# Substitutions in an antibody Fv modeled against an archaeal response regulator receiver protein

The target was a response regulator receiver protein from Archaea, possibly one domain of a longer chain.

Target sequence: MKVLVVDDAPFILRALRDSLEARGFEIHEAQSGEEALSAYRDIRPDVVLMDILMPGMNGISVTREIMNIDPSANIIVITAIGKPGLEKECMDAGAKGFILKPFRMRDLLDLIDSLGKGR

The site comprised a helix near the N-terminus and the surrounding loops, a surface mixing hydrophobic and charged side chains.

Starting Fv: VH: EVQLVQSGAEVKKPGSSVKVSCKASGGTFSWHVISWVRQAPGQGLEWMGGILPGFDSANYAQKFQGRVTITADESTSTAYMELSSLRSEDTAVYYCAREDLLKGLGPSVSWGQGTLVTVSS VL: NFMLTQPHSVSESPGKTVTISCTRSSGSISSEYVYWYQQRPGSAPTTVIYRNSNRPSGVPDRFSGSIDSSSNSASLTISGLKTEDEADYYCQSYDRSLQSYVFGGGTKLTVL

A model of the two together, with the target as the first chain:
Amino acid sequence: MKVLVVDDAPFILRALRDSLEARGFEIHEAQSGEEALSAYRDIRPDVVLMDILMPGMNGISVTREIMNIDPSANIIVITAIGKPGLEKECMDAGAKGFILKPFRMRDLLDLIDSLGKGR
Amino acid sequence: EVQLVQSGAEVKKPGSSVKVSCKASGGTFSWHVISWVRQAPGQGLEWMGGILPGFDSANYAQKFQGRVTITADESTSTAYMELSSLRSEDTAVYYCAREDLLKGLGPSVSWGQGTLVTVSS
Amino acid sequence: NFMLTQPHSVSESPGKTVTISCTRSSGSISSEYVYWYQQRPGSAPTTVIYRNSNRPSGVPDRFSGSIDSSSNSASLTISGLKTEDEADYYCQSYDRSLQSYVFGGGTKLTVL
């Protein structure tokens, strides 16, 4: 299973890569919205882990753009403590999952598993 | 207020190891990056490595790869740096520093008070 | 991999403005965040700028950080200099190819 991780924090990217690779996932990274769009076109990952708060193009806008490229895309939004209605806004943009930081890896893995099995 | 409190100064012989602790208070320890930075007498700052405790994910500067081990204990909110095969040029003040990666809370970068490690024969 | 180059020393009078540069040797300065640290003699460093231009709580607004892509450099600007600003200043950024942080060599600021 190919996973694209999008976050501008290098320690987050590395930590998620290490944890998910240990579980047999193939991990690709992007540190910006622009890089994420390019990577999606090239790789066509099975799941995208999308941070919202990035300089430049935010993760909600990137989610919409990926959905335009591939309406079947499986996007899990990952974000810090959010505002009311943020989850709905992400789901309206086409996200299929939403998780708040800080999270337990078990919760993220369960969500990935539910999408990767065609649920 | 977030504080980082380090263990006390140590005097070591060449060839031995040292383990410095860094206890964090405040914030969410599992999602802080704890970095280790050293400063030899009269010299600049040198990054040694860091850990993200919630993932048990450590990175090391290439210069220290194989000699340094960075670990964390979430139950005590404490990070550790162990440097082995000590040489006289390892004499330095060792600092821990913290960055909070929860973007919605705003990043915070704070520093411990430093731990002098003296390596002498 | 890259180096961050800072002037060894700068000096200026109280009340004036000083700028400390931090030039990246290869790759773009804009690709990763830049951090700035102050270290007074005998003390631990403290953070004065994070993520290019943000000030931690308690850092006066006379400290500012900026990025100049054309010179491939970051700058720390201190206006209204005070004698308490006399310190060493370090920039830091991330080297993605080495997965490591890199410090500049440091700049000694003297307030005359």
């Amino acid at each position: 299973m190919k996973v694209l991780v999008v976050d501008d924090a290098p320690f987050i990217l590395r930590a998620l890569r290490d944890s998910l690779e240990a579980r047999g996932f193939e991990i690709h990274e992007a540190q910006s919205g622009e890089e994420a769009l390019s990577a999606y076109r090239d790789i066509r990952p099975d799941v995208v882990l999308m941070d919202i708060l990035m300089p430049g193009m935010n993760g909600i806008s990137v989610t919409r753009e990926i959905m335009n490229i591939d309406p079947s895309a499986n996007i899990i939004v990952i974000t810090a403590i959010g505002k009311p209605g943020l989850e709905k806004e992400c789901m309206d943009a086409g996200a299929k999952g939403f998780i708040l930081k800080p999270f337990r890896m078990r919760d993220l893995l369960d969500l990935i598993d539910s999408l990767g099995k065609g649920r | 207020e977030v504080q980082l409190v380090q263990s006390g100064a140590e005097v070591k012989k060449p060839g031995s190891s040292v383990k410095v602790s860094c206890k964090a208070s405040g914030g969410t320890f599992s999602w802080h990056v704890i970095s280790w930075v050293r400063q030899a007498p009269g010299q600049g700052l040198e990054w040694m490595g860091g850990i993200l405790p919630g993932f048990d994910s450590a990175n090391y500067a290439q210069k220290f790869q194989g000699r340094v081990t960075i670990t964390a204990d979430e139950s005590t909110s404490t990070a550790y740096m162990e440097l082995s095969s000590l040489r006289s040029e390892d004499t330095a003040v060792y600092y821990c520093a913290r960055e909070d990666l929860l973007k919605g809370l705003g990043p915070s970068v704070s520093w411990g008070q430093g731990t002098l490690v003296t390596v002498s024969s | 991999n890259f180096m961050l180059t800072q002037p060894h020393s700068v000096s200026e009078s109280p009340g004036k403005t000083v700028t400390i540069s931090c030039t990246r040797s290869s790759g773009s300065i804009s690709s990763e965040y830049v951090y700035w640290y102050q270290q007074r003699p005998g003390s631990a460093p403290t953070t004065v700028i994070y993520r290019n231009s943000n000030r931690p709580s308690g850092v006066p607004d006379r400290f500012s950080g900026s990025i100049d892509s054309s010179s491939n450099s970051a700058s720390l600007t201190i206006s209204g200099l005070k004698t308490e600003d006399e310190a060493d200043y370090y920039c830091q950024s991330y080297d993605r190819s080495l997965q490591s942080y890199v410090f500049g060599g440091g700049t000694k600021l003297t307030v005359l």

Binder residues are labeled heavy or light and numbered sequentially along each chain. All structures were modeled, and every statement about binding is a prediction drawn from those models, not a measurement.

Initially, heavy Val33, Trp47, Leu52 and Asn59 and light Tyr101 surrounded target Phe11, while heavy Trp31 and Phe55 covered neighboring hydrophobic surface. Each candidate was compared with the parent, the best design up to that point, and its substitutions were discarded unless it became the new parent.

## Light Tyr33→Asp and Tyr94→Arg

Predicted binding was far weaker with this pair. In the parent, light Tyr33 lay against target Asp8 and hydrogen-bonded to it, while light Tyr94 rested on target Pro10. The candidate could not be placed reliably, so repulsion between the new aspartate and target Asp8 remained only a possibility.

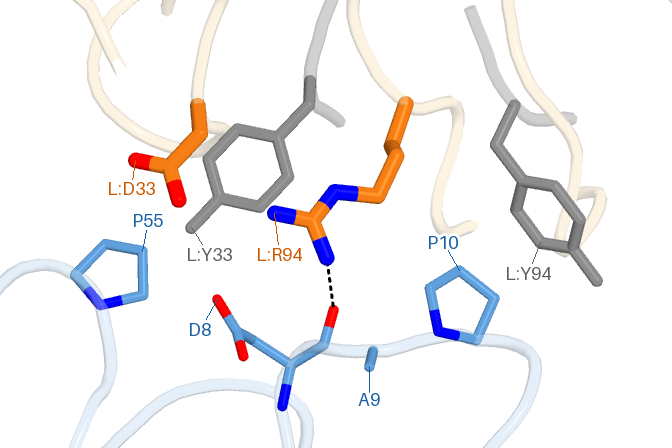
Light Tyr33→Asp and Tyr94→Arg near target Asp8, Pro10 and Pro55, with old side chains gray, new ones orange and target residues blue. The close-ups each come from a single predicted structure, whose polar contacts are dashed; the text follows the consensus of the predictions, so the two can differ.

## Heavy Trp31→Tyr and light Tyr33→Leu

These substitutions were predicted to impair binding. Heavy Tyr31 still reached the tryptophan's partners, target Ile12, Lys101, Pro102 and Phe103. Light Leu33, lacking a hydroxyl, lost the hydrogen bond to target Asp8 and only grazed that residue. This loss was a plausible cause, although the smaller ring at heavy 31 may also have contributed.

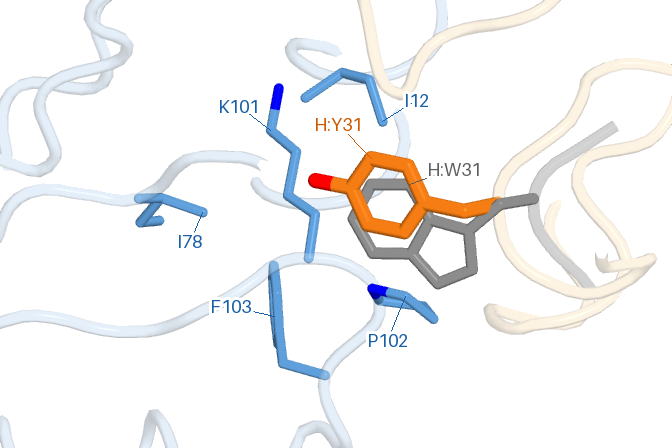
Heavy Trp31→Tyr beside target Ile12, Lys101, Pro102 and Phe103.

## Heavy Thr28→Ile and Pro107→Ser

The combination was computed to be favorable, and this candidate became the parent. Heavy Ile28 met target Pro102 as threonine had, while heavy 107 made no persistent target contact before or after. A wholly nonpolar side chain may have suited the target's proline ring, or serine may have relaxed CDR-H3; the two effects were not separated.

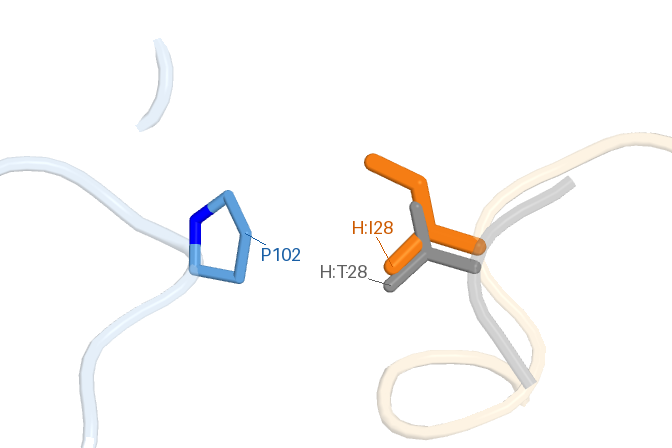
Heavy Thr28→Ile next to target Pro102.

## Light Glu32→Asn and Gln99→Glu

Predicted binding was stronger, and both substitutions were carried forward. Light Asn32 preserved the hydrogen bond to target Gln31. At light 99, a hydrogen bond to target Arg14 gave way to salt bridges with Arg14 and Arg17, which plausibly outweighed the like charge of nearby target Glu29.

Elsewhere, the heavy Ala58 backbone gained a hydrogen bond to target Arg14, and light Arg96 shifted its hydrogen bond from target Gln31 to the backbone of target Glu29.

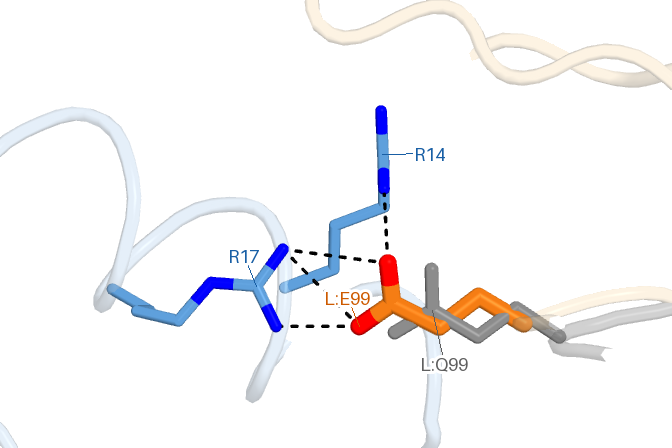
Light Gln99→Glu with target Arg14 and Arg17.

## Heavy Trp31→Glu and Asn59→Tyr

This pair was predicted to be strongly deleterious. Heavy Glu31 kept target Lys101 and Pro102 but lost Ile12 and Phe103, hydrophobic partners poorly suited to a carboxylate. Heavy Tyr59 remained against target Phe11 and Arg14 but hydrogen-bonded to Asp18 instead of Arg14. Heavy Ile28 and Ser57 also lost their contacts, suggesting that reduced packing outweighed the new polar interactions.

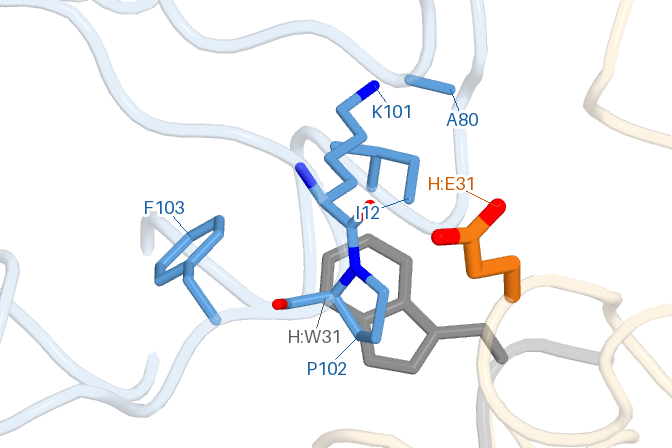
Heavy Trp31→Glu among target Ile12, Lys101, Pro102 and Phe103.

## Heavy His32→Gln, Glu99→Asp and Val109→Ile

Together these were predicted to improve binding, and the candidate replaced the parent. None of the three positions held a steady contact with the target in either design. Heavy Leu105, however, newly settled against target Asp8 and Ala9. An indirect adjustment of CDR-H3 was therefore plausible, though no single substitution could be credited.

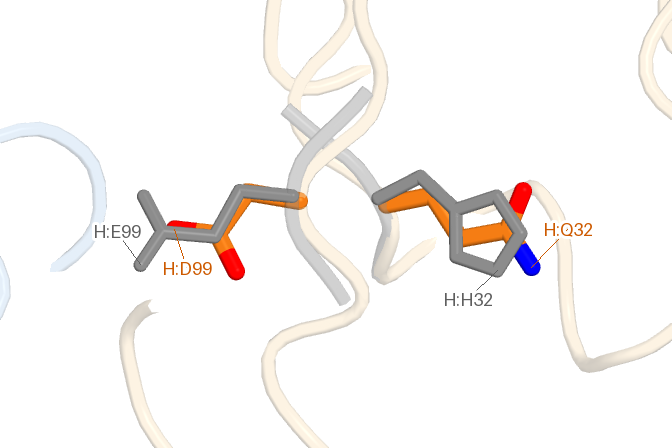
Heavy His32→Gln and Glu99→Asp, with no target residue close enough to be drawn.

## Heavy Ile51→Gln, light Tyr94→Met and light Arg96→Asn

The three substitutions were computed to be highly unfavorable. Light Asn96 hydrogen-bonded to target Gln31 but gave up the arginine's salt bridge with target Glu35 and its bond to the Glu29 backbone. Light Met94 still touched target Pro10, and heavy 51 stayed marginal to target Phe11. Heavy Leu52 also lost target Phe11 and Ile12, so the cost may have involved both charge pairing and hydrophobic contact.

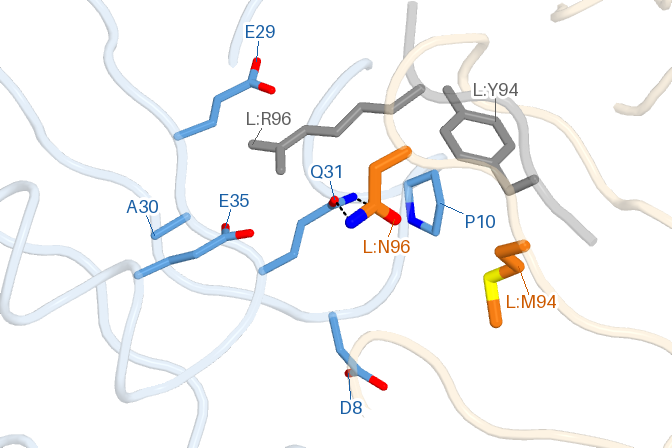
Light Arg96→Asn and Tyr94→Met near target Pro10, Glu29, Gln31 and Glu35.

## Light Tyr33→Phe and Tyr101→Arg

Predicted binding was much weaker than the parent's. Light Phe33 lay against target Met54 and Pro55, without the tyrosine's hydrogen bond to Asp8. Light Tyr101 had flanked target Phe11, whereas arginine found no lasting partner. Removing either the hydroxyl or the aromatic neighbor of target Phe11 could have been costly, and several heavy-chain contacts disappeared as well.

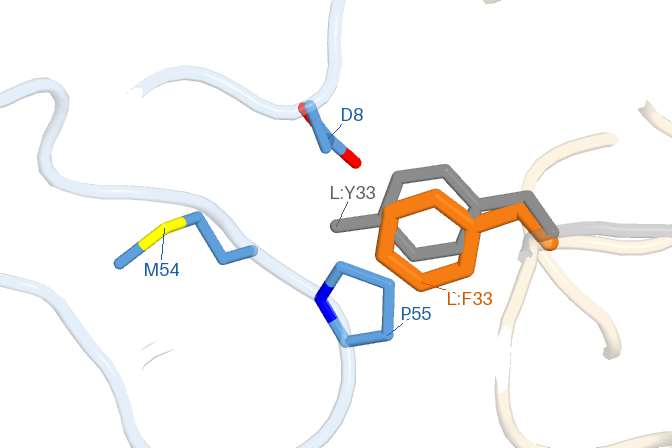
Light Tyr33→Phe with target Asp8, Met54 and Pro55, the parent overlaid on the candidate's pose.

## Light Tyr94→Arg and Glu99→Asp

These changes were predicted to be deleterious. Light Arg94 maintained the contact with target Pro10. Light Asp99 kept the salt bridge to target Arg14 but not Arg17, suggesting that glutamate's extra methylene helped it span both. Heavy Trp47 also lost target Phe11, and light Asn32 its hydrogen bond to target Gln31.

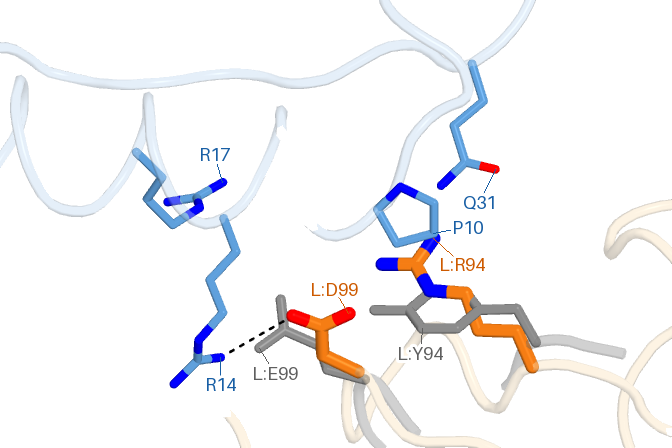
Light Glu99→Asp and Tyr94→Arg beside target Pro10, Arg14 and Arg17.

## Heavy Ala58→Gln and Leu101→Tyr

The pair was computed to be unfavorable. Heavy Gln58 made a backbone hydrogen bond to target Arg14, which the parent's alanine only brushed. Heavy Tyr101 added target Ala9 and Phe11 to the leucine's contact with Ile12, while heavy Leu52 lost target Ile12. The contacts, mostly gains, did not readily explain the result.

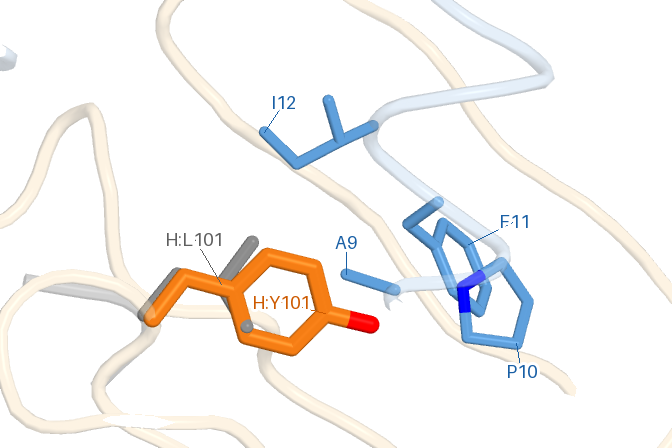
Heavy Leu101→Tyr with target Ala9, Pro10, Phe11 and Ile12.

## Heavy Phe55→Trp, heavy Leu102→Thr and light Tyr33→Glu

This set was predicted to impair binding severely. Heavy Trp55 retained target Ala15, Leu16 and Met105 and added Phe103, but the shorter heavy Thr102 left target Lys101 and Pro102. Light Glu33 lost the hydrogen bond to target Asp8, an unsuitable partner for another acid, and light Tyr101 lost target Phe11. A new salt bridge between light Arg51 and target Asp8 apparently did not compensate.

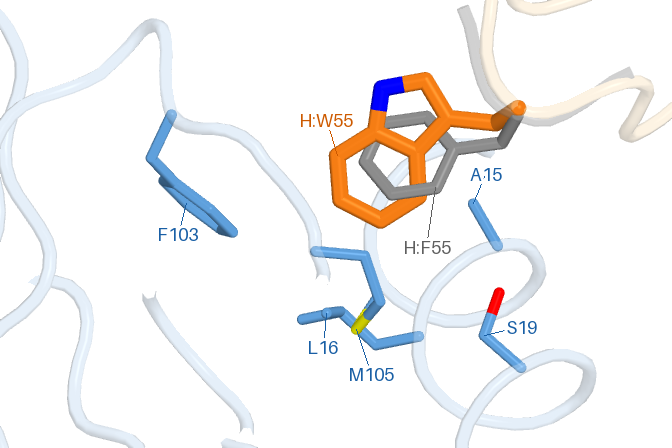
Heavy Phe55→Trp near target Ala15, Leu16, Phe103 and Met105.

## Heavy Leu101→Ile and Leu102→Ser

With both leucines replaced, predicted binding was weaker. Heavy Ile101 still met target Ile12, but heavy Ser102 lost target Lys101 and Pro102 and only skimmed Ala80. As with threonine, a small polar residue seemed unable to cover the surface that leucine had occupied.

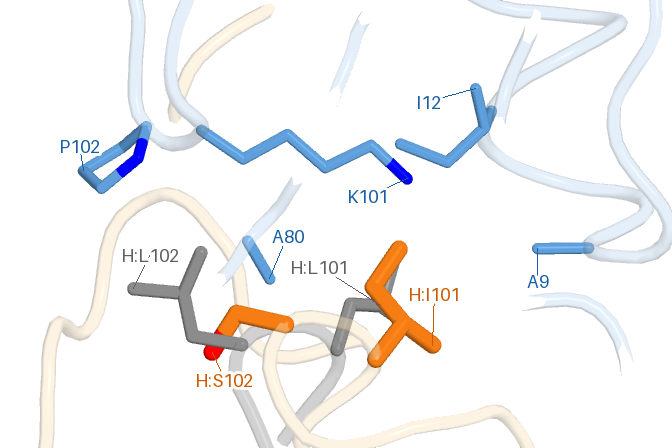
Heavy Leu101→Ile and Leu102→Ser with target Ile12, Ala80, Lys101 and Pro102.

## Heavy Phe55→Asp and light Tyr33→Arg

The two charged replacements were computed to be very unfavorable. Heavy Asp55 kept target Ala15, lost Leu16 and Met105, and sat near the negatively charged target Asp18. Light Arg33 formed a salt bridge with target Asp8 but lacked the tyrosine's packing against Asp8 and Pro55. The ion pair probably could not offset the repulsion and lost nonpolar contact.

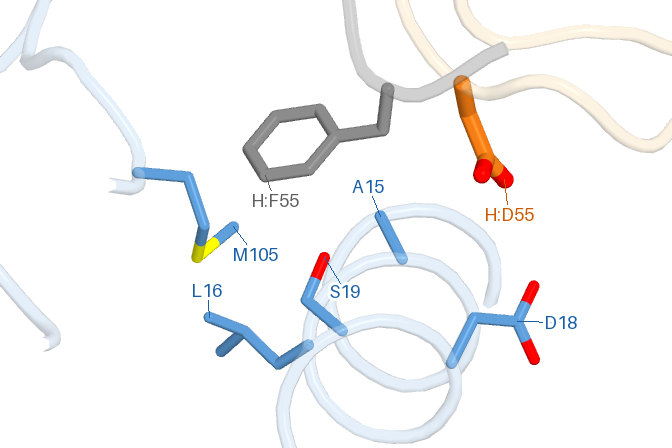
Heavy Phe55→Asp beside target Ala15, Leu16, Asp18 and Met105.

## Heavy Asp100→Glu and light Glu99→Arg

Far weaker binding was predicted for this candidate. Heavy 100 had no stable target contact as either acid. Light Arg99 abolished the salt bridges to target Arg14 and Arg17 and placed a positive charge beside Arg14. Charge reversal was the likelier cause, although an indirect effect through CDR-H3 could not be excluded.

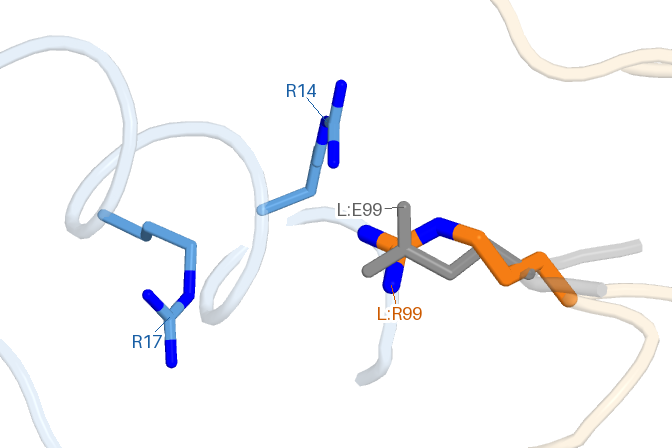
Light Glu99→Arg with target Arg14 and Arg17.

## Heavy Trp31→Leu, heavy Ala58→Asp and light Tyr94→Ile

The combination was predicted to be highly deleterious. It removed the heavy-chain indole that spanned target Ile12 and Lys101 to Phe103, removed the light-chain ring on target Pro10, and added an acid where alanine had grazed target Arg14. No dependable pose emerged, so the new contacts could not be assessed.

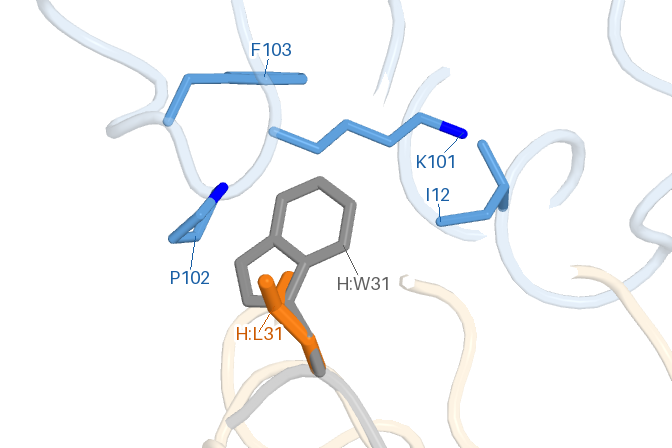
Heavy Trp31→Leu near target Ile12, Lys101, Pro102 and Phe103, the candidate overlaid on the parent's pose.

## Heavy Trp31→Met, Ala58→Asp and Leu105→Ser

These substitutions were predicted to impair binding. Heavy Met31 held target Lys101 and Pro102 but not Ile12 or Phe103, suggesting that a flexible chain could not match the broad indole. Heavy Asp58 remained at the fringe of target Arg14, forming no salt bridge. Heavy Ser105 kept target Ala9 but lost Asp8, and light Tyr101 lost target Phe11.

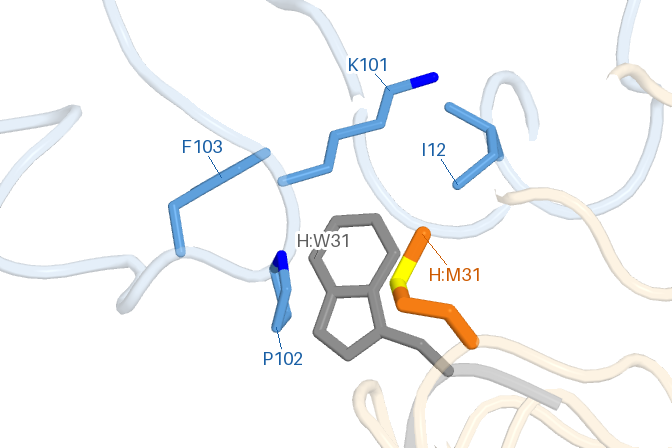
Heavy Trp31→Met among target Ile12, Lys101, Pro102 and Phe103.

## The resulting design and what the predictions favor

The best design carried heavy Thr28→Ile, His32→Gln, Glu99→Asp, Pro107→Ser and Val109→Ile, with light Glu32→Asn and Gln99→Glu. Its predicted binding was far stronger than that of the starting Fv, and its interface was modeled with confidence.

Final Fv: VH: EVQLVQSGAEVKKPGSSVKVSCKASGGIFSWQVISWVRQAPGQGLEWMGGILPGFDSANYAQKFQGRVTITADESTSTAYMELSSLRSEDTAVYYCARDDLLKGLGSSISWGQGTLVTVSS VL: NFMLTQPHSVSESPGKTVTISCTRSSGSISSNYVYWYQQRPGSAPTTVIYRNSNRPSGVPDRFSGSIDSSSNSASLTISGLKTEDEADYYCQSYDRSLESYVFGGGTKLTVL

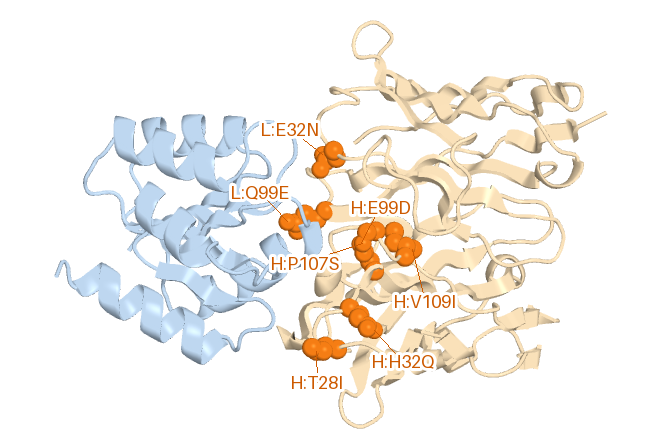
The final complex, with the target pale blue, the binder pale orange and side chains that differ from the start as orange spheres.

The predictions favor a hydrophobic, largely aromatic center. Heavy Trp31 spanned target Ile12 and Lys101 to Phe103, heavy Phe55 covered target Ala15, Leu16 and Met105, and light Tyr94 and Tyr101 met target Pro10 and Phe11, respectively. Aliphatic side chains at heavy 28, 52, 101, 102 and 105 completed this surface.

Around it, they favor polar groups matched in reach as well as charge: light Tyr33 for target Asp8, light Asn32 for target Gln31, light Arg96 for target Glu35, and light Glu99 for target Arg14 and Arg17. Loop residues that do not touch the target may also help indirectly.

Because substitutions were always combined, preferences at single positions remain inferences. With that limit, the predictions argue against replacing light Tyr33 or Tyr94, shrinking or charging heavy Trp31 and Phe55, putting small polar residues at heavy 102, and shortening the acid or reversing its charge at light 99.